# Side-chain changes in a minibinder against a Crossiella equi flavodoxin domain-containing protein

A site that mixes exposed hydrocarbon with charged and polar groups poses a double problem: a binder has to cover the nonpolar surface while leaving each polar group either a partner or access to water. The site studied here, on a flavodoxin domain-containing protein from Crossiella equi, set leucine, methionine and aromatic side chains among histidines, arginines and an aspartate. The starting design was a 65-residue minibinder with three helices.

Target sequence: MTVLIGYASAHGATRGVAERIGAVLSSRHHPVDVLDLADPVSAGGYSAYVLGSAVHDQAWLESARRFVAVHEAALAARPLWLFSIGMPGTLRPPLNRWARREERHLVGSFRDRVHARDHRLFTGVVVPAQLNRLGRLLFRLAGGRYGDFRDWQAIEAWADGIAEALDQEVTR

Starting binder sequence: SEEEREVRAVLERFEEIVRRENDGDEDDEAQRFAEAIVRPLESGELSPEERRRFLRKLERFLERR

Co-folded model of the target and the binder:
Amino acid sequence: MTVLIGYASAHGATRGVAERIGAVLSSRHHPVDVLDLADPVSAGGYSAYVLGSAVHDQAWLESARRFVAVHEAALAARPLWLFSIGMPGTLRPPLNRWARREERHLVGSFRDRVHARDHRLFTGVVVPAQLNRLGRLLFRLAGGRYGDFRDWQAIEAWADGIAEALDQEVTR
Amino acid sequence: SEEEREVRAVLERFEEIVRRENDGDEDDEAQRFAEAIVRPLESGELSPEERRRFLRKLERFLERR
Repeated sequence: MTVLIGYASAHGATRGVAERIGAVLSSRHHPVDVLDLADPVSAGGYSAYVLGSAVHDQAWLESARRFVAVHEAALAARPLWLFSIGMPGTLRPPLNRWARREERHLVGSFRDRVHARDHRLFTGVVVPAQLNRLGRLLFRLAGGRYGDFRDWQAIEAWADGIAEALDQEVTR
Repeated sequence: SEEEREVRAVLERFEEIVRRENDGDEDDEAQRFAEAIVRPLESGELSPEERRRFLRKLERFLERR
């Protein structure tokens, strides 16, 4: 009864979120595999899925999009949760409102096809060392703020909710 | 309208400068931030005051380039 936690990450923030979700599920006695979707990953043999990706250009990373496309039937047959790591918490209003709205809708079409139970958008990490000179200029122009904006309390609360849902699946 | 043509012209100049200065750098976050600037201005979902404010910021950026 193992849960697959699959992630696609560019700079490690999404990996860290996936690992924290895995730790919560493990502490609640749900065995997990936390796997990078850029590697070859079999979708078979799991009782449930948690999939997440960084968001670039208003889309999940290609490795995550490919995994969902290839394994759509397997994902649709089991409980599935989705999460996205974006940057709206790093921006000042009003761009943060627009970015949050756009990122929340980005998975809408495949969410229905795979019967996902929930999708959450969390804010990631931006530090100057990750950006070239143009990136730093544009980030400031967009009203960006550097930092680690991951809300671990919210992430853990969401993972607790997944564990509770999985507890109910076991009793059935 | 004349205002919409002027906005489009400014956005085209901005996108061209970003492409030119970002050329050859795949996976650069600069593209993501450029989208965060351009798409709200194109979408019509900003208030007129918000749109003018960010258009002025963008024009100042272009004047320095």

All structures and outcomes below came from prediction, and no affinity was measured. Each variant was made from the best design so far and compared with it. Target residues are labelled as such; all others belong to the binder.

## 1. P40V and F61I

With P40V in helix 2 and F61I in helix 3, computed binding went far down. P40 had rested against target L95 and W98, and F61 against target L138 and L141. The variant could not be placed reliably, so its new contacts were unknown. Either β-branched replacement may have fitted its patch poorly. The starting design was retained.

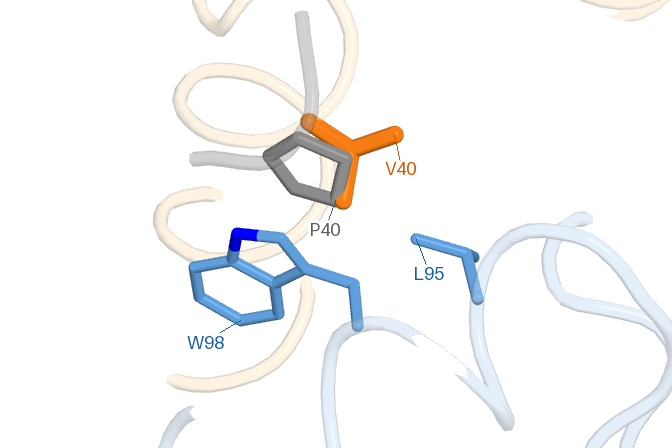
P40V beside target L95 and W98, with the old side chain in gray, the new one in orange and target residues in blue. The close-ups each come from a single predicted structure, whose polar contacts are dashed; only those that persist from model to model count as bonds in the text.

## 2. E29Y and R39L

The helix 2 pair E29Y and R39L scored far below the starting design and was dropped. E29 had hydrogen-bonded to target H11 and touched target L131, while R39 had hydrogen-bonded to target Q58 and lain against target W98. No dependable binding mode emerged. Loss of those polar contacts was one possible cause, but neither mutation was tested alone.

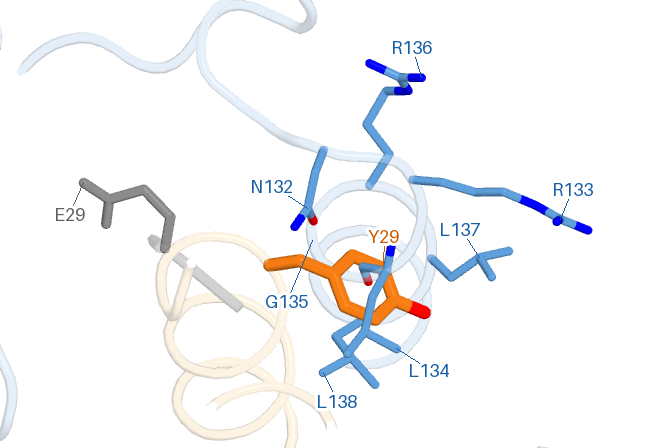
E29Y, with the variant laid onto the earlier design's pose, near target N132 through L138.

## 3. E21D and R39F

Predicted affinity was much lower with E21D in helix 1 and R39F in helix 2, and neither was kept. E21 had contacted target L134, which a shorter aspartate might reach less easily. Phenylalanine could not reproduce the hydrogen bond from R39 to target Q58. The modelled complex was too uncertain to show whether either difference mattered.

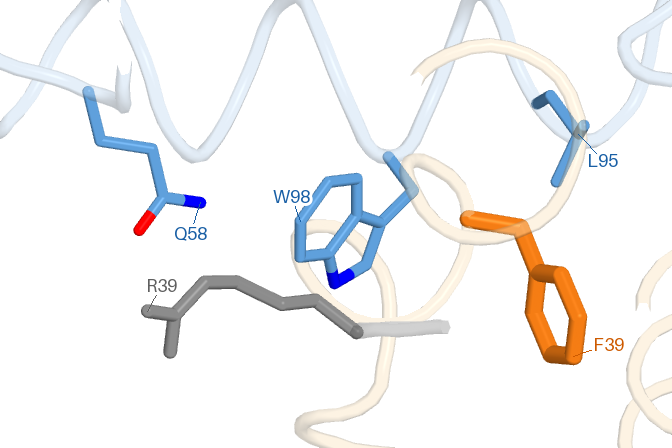
R39F, superimposed on the earlier design's pose, with target Q58, L95 and W98.

## 4. V18K and E50D

Combining V18K in helix 1 with E50D in helix 3 made the modelled interaction far weaker, and the pair was discarded. V18 had sat against target L138; E50 had touched target P94 and formed a salt bridge with target R97. A lysine charge beside the target leucine was a plausible penalty, as was the shorter reach of aspartate, though no trustworthy structure was obtained to check either.

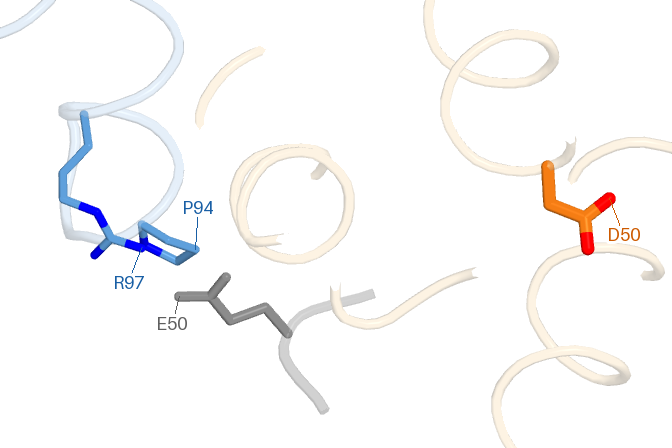
E50D, overlaid on the earlier design's pose, with target P94 and R97.

## 5. D28E and I37R

The variant carrying D28E in a loop and I37R in helix 2 was predicted to bind far worse, leaving the starting design in place. D28 had made no persistent contact, whereas I37 had nestled against target L141 and A142. The variant's position was unresolved. A long, charged side chain at that nonpolar spot seemed the likelier cause.

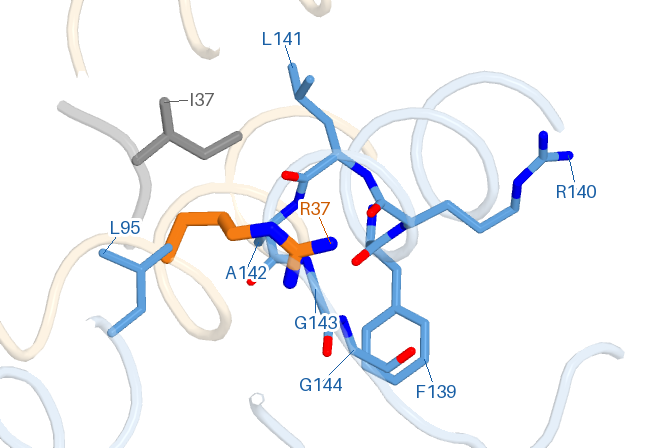
I37R, placed on the earlier design's pose, with target L95 and F139 through G144.

## 6. A36M

Computed binding went up with the single helix 2 mutation A36M. Alanine had only grazed target L95 and W98, while methionine reached target M87 and L91. Its long, flexible, nonpolar side chain probably filled space that a methyl group had left open. This variant became the best design so far.

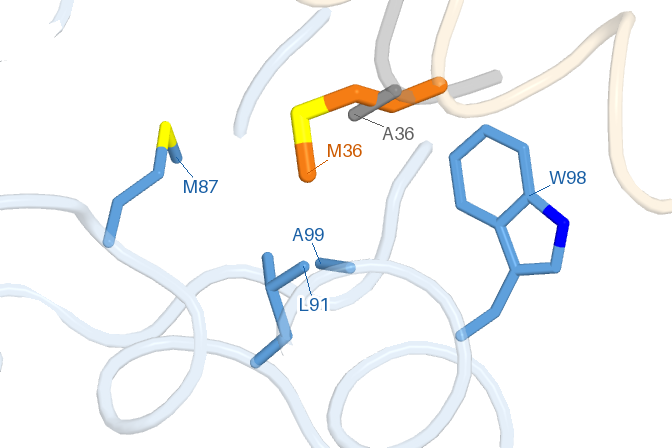
A36M with target M87, L91, W98 and A99.

## 7. R39Y and E50P

R39Y in helix 2 and E50P in helix 3 together scored about level with the A36M design and were not adopted. Tyrosine stayed against target W98 but lacked the hydrogen bond to target Q58, and proline only brushed target P94, which E50 had contacted more fully. Elsewhere, R32 gained a salt bridge with target E103, and F54 met target L141. Gains and losses may have cancelled.

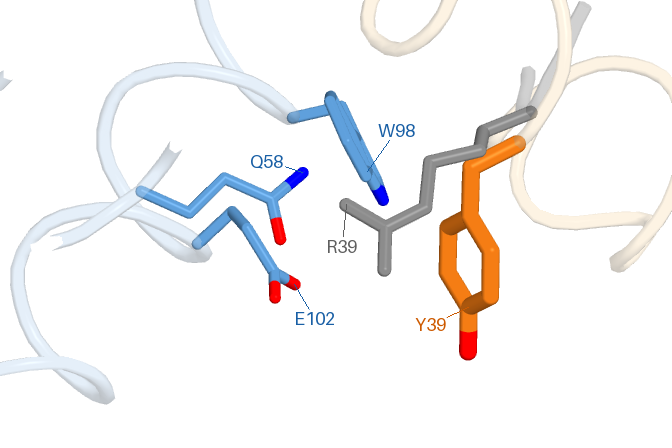
R39Y with target Q58, W98 and E102.

## 8. E45Q

The loop mutation E45Q left predicted affinity essentially unchanged. A salt bridge with target R101 became a hydrogen bond, and glutamine also lay against target W98. E29 regained its hydrogen bond to target H11. A neutral polar partner apparently served the target arginine about as well as a charged one, and E45 was retained.

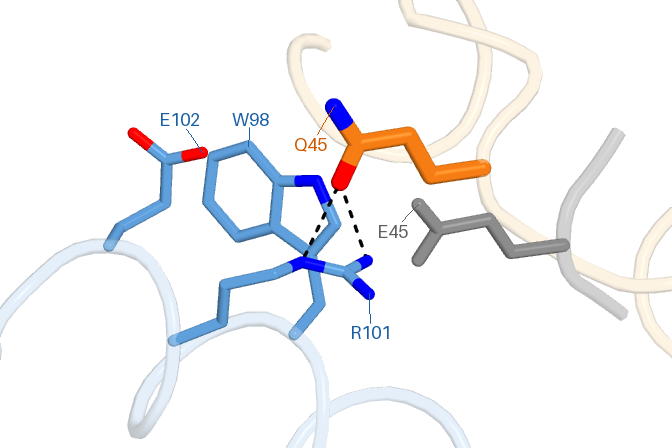
E45Q with target W98, R101 and E102.

## 9. F33Y and R39E

The modelled interaction got weaker with F33Y and R39E, both in helix 2, so the A36M design stood. Tyrosine preserved the ring's contacts with target M87, L131, L138 and F139 but lost that with target G135. Glutamate, like arginine, hydrogen-bonded to target Q58 and touched target W98. These small differences did not clearly explain the result; added negative charge in the vicinity of target D57 was one possibility.

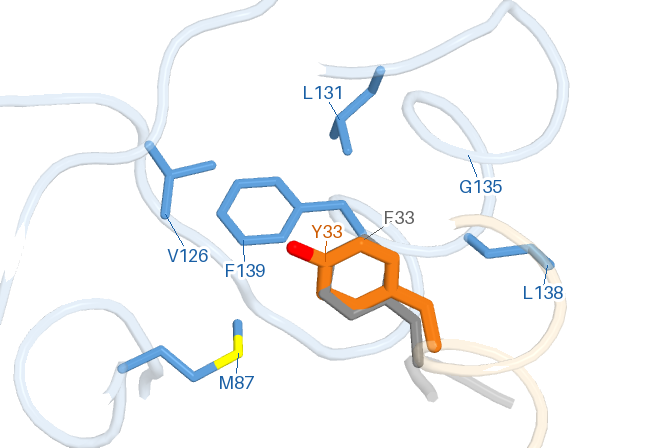
F33Y with target M87, V126, L131, G135, L138 and F139.

## 10. A34M and E35R

The adjacent helix 2 mutations A34M and E35R scored above the A36M design. Methionine, like alanine before it, made only glancing contact with target L138. E35 had lacked a steady partner, and in the starting design had lain near the like charge of target D57; arginine formed a salt bridge with that aspartate. The hydrogen bond from E29 to target H11 also returned. Charge matching was the likelier explanation, although no variant isolated it. Both mutations were carried forward with A36M.

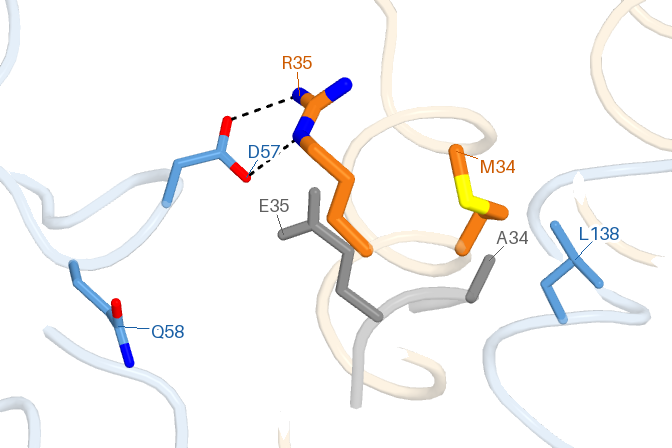
E35R and A34M with target D57, Q58 and L138.

## 11. I37L

With I37L in helix 2, predicted affinity was far lower than for the best design so far. Leucine touched target L141 and A142, as isoleucine had. However, K57 lost its hydrogen bond to the backbone of target L141, and R39 exchanged a salt bridge with target D57 for packing and a hydrogen bond at target Q58. Moving the side chain's branch point may have altered how the binder sat, despite the unchanged size and polarity. I37 was retained.

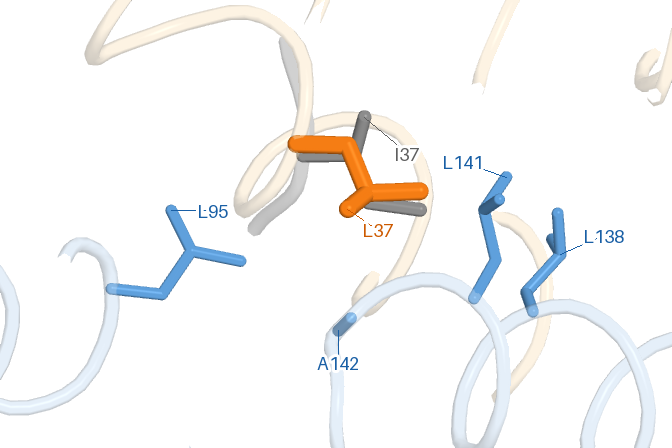
I37L with target L95, L138, L141 and A142.

## 12. P40A and F54E

A variant with P40A in helix 2 and F54E in helix 3 was predicted to bind better. Alanine kept proline's contacts with target L95 and W98. F54 had touched target L95, L141 and A142, whereas glutamate lay along target P94 and L95, and M36 gained contact with target W98. Replacing proline may have relaxed helix 2, but the contacts gave no clear explanation and the two effects were not separated. Both mutations joined the best design so far.

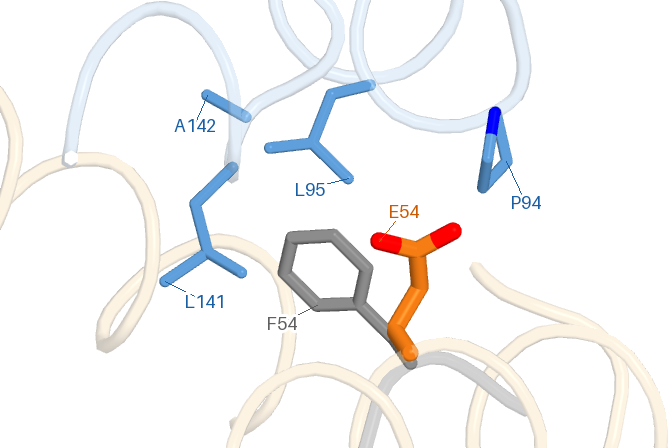
F54E with target P94, L95, L141 and A142.

## 13. E45Q

On the updated design, the loop mutation E45Q left computed binding about where it was. Both side chains lay against target W98 and R101, and glutamine replaced the salt bridge to target R101 with hydrogen bonds to target R101 and E102. As in variant 8, the charge seemed dispensable when polar contact remained. The mutation was not kept.

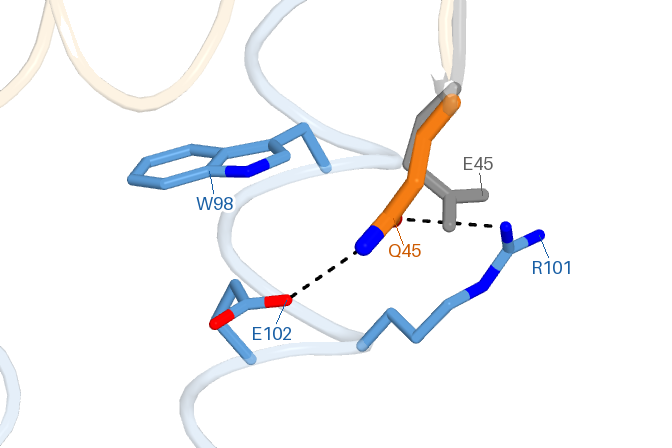
E45Q beside target W98, R101 and E102.

## 14. E21L

E21L in helix 1 scored on a par with the best design so far and was set aside. Leucine made fuller contact with target L134, which glutamate had merely skimmed. Extra nonpolar contact at this position apparently added little.

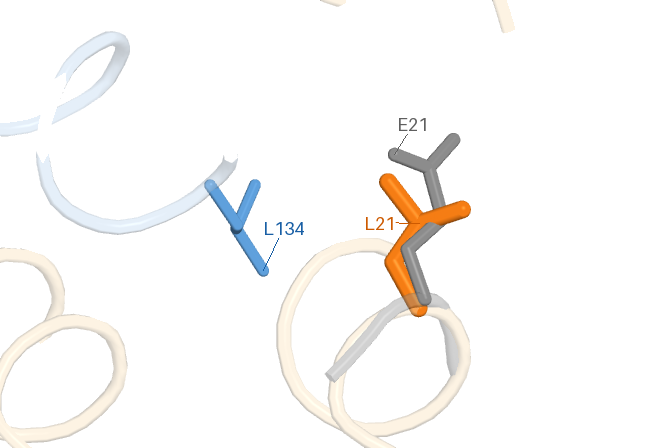
E21L with target L134.

## 15. F33Y and E45D

Pairing F33Y in helix 2 with the loop mutation E45D made no appreciable difference to the modelled interaction, and neither was adopted. Tyrosine again lost target G135 while keeping the ring's other contacts. Aspartate still touched target W98 and formed a salt bridge with target R101, but approached the like charge of target E102. Tolerance of tyrosine here pointed toward R39E as the problem in variant 9, although the backgrounds differed.

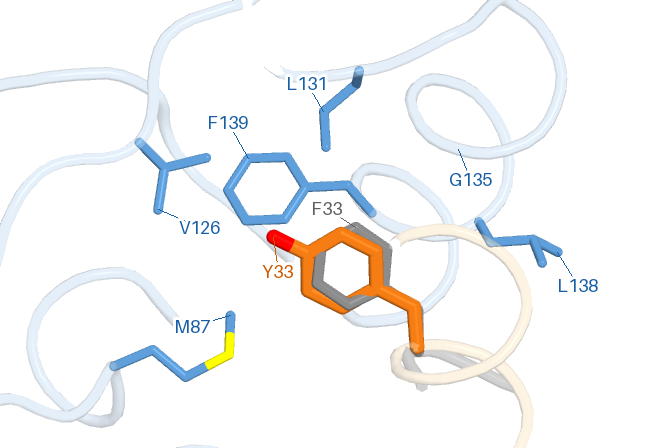
F33Y among target M87, V126, L131, G135, L138 and F139.

## 16. L55V

Predicted affinity held roughly steady with L55V in helix 3. Neither leucine nor valine made lasting contact with the target, consistent with a position outside the interface. L55 stayed.

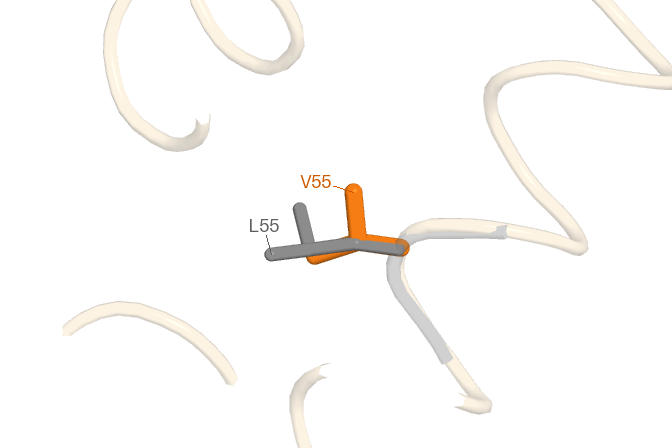
L55V, with no target residue near enough to be drawn.

## 17. E29D and A40N

The helix 2 mutations E29D and A40N sent computed binding sharply down and were rejected. E29 had hydrogen-bonded to target H11 and touched target L131, and A40 had sat against target L95 and W98. The variant had no reliably predicted placement. Aspartate may have fallen short of the histidine, or asparagine may have been too large and polar for its surroundings.

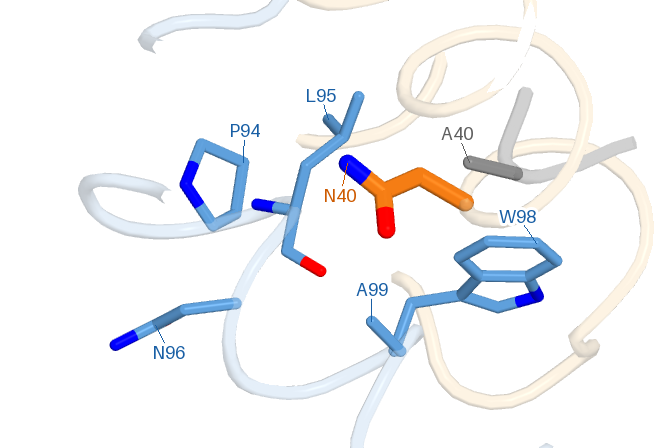
A40N, laid onto the earlier design's pose, with target P94, L95, N96, W98 and A99.

## The final design and what the predictions favored

The best design overall was variant 12, which carried A34M, E35R, A36M, P40A and F54E. It was predicted to bind far better than the starting design, and its interface was modelled with confidence.

Final binder sequence: SEEEREVRAVLERFEEIVRRENDGDEDDEAQRFMRMIVRALESGELSPEERRRELRKLERFLERR

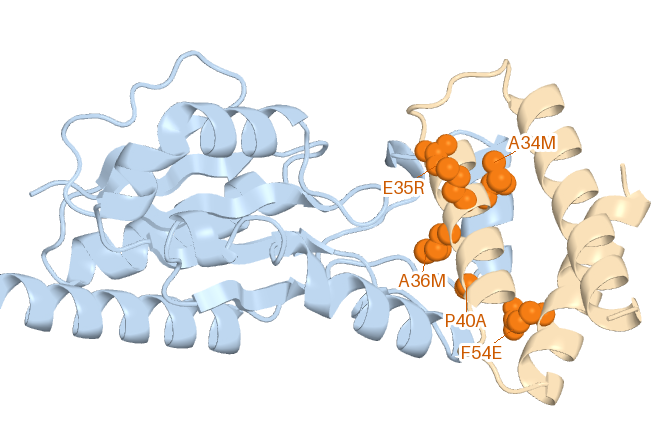
The whole final complex, with the target in pale blue, the binder in pale orange and side chains that differ from the start as orange spheres.

The predictions favored a nonpolar core on helix 2: an aromatic ring at position 33 against target M87, L131, L138 and F139, methionine at 36 reaching target L91 and W98, isoleucine at 37 against target L141 and A142, and a small residue at 40 beside target L95 and W98. F14, V18, L58 and F61 extended the cover over target L138 and L141.

Around that core, the favored design matched the target's polar groups. R35 and R39 paired with target D57, E29 reached target H11, E50 paired with target R97, and K57 hydrogen-bonded to the backbone of target L141. Position 45 accepted an acid or an amide opposite target R101, and tyrosine at 33 or 39 was tolerated in some pairings.

The clearest change to avoid was leucine at 37, which alone lowered predicted affinity greatly. Evidence from paired mutations, and so less certain, also argued against positive charge at 18 or 37, negative charge at 39, valine or asparagine at 40, isoleucine at 61, and replacement of the glutamate at 29.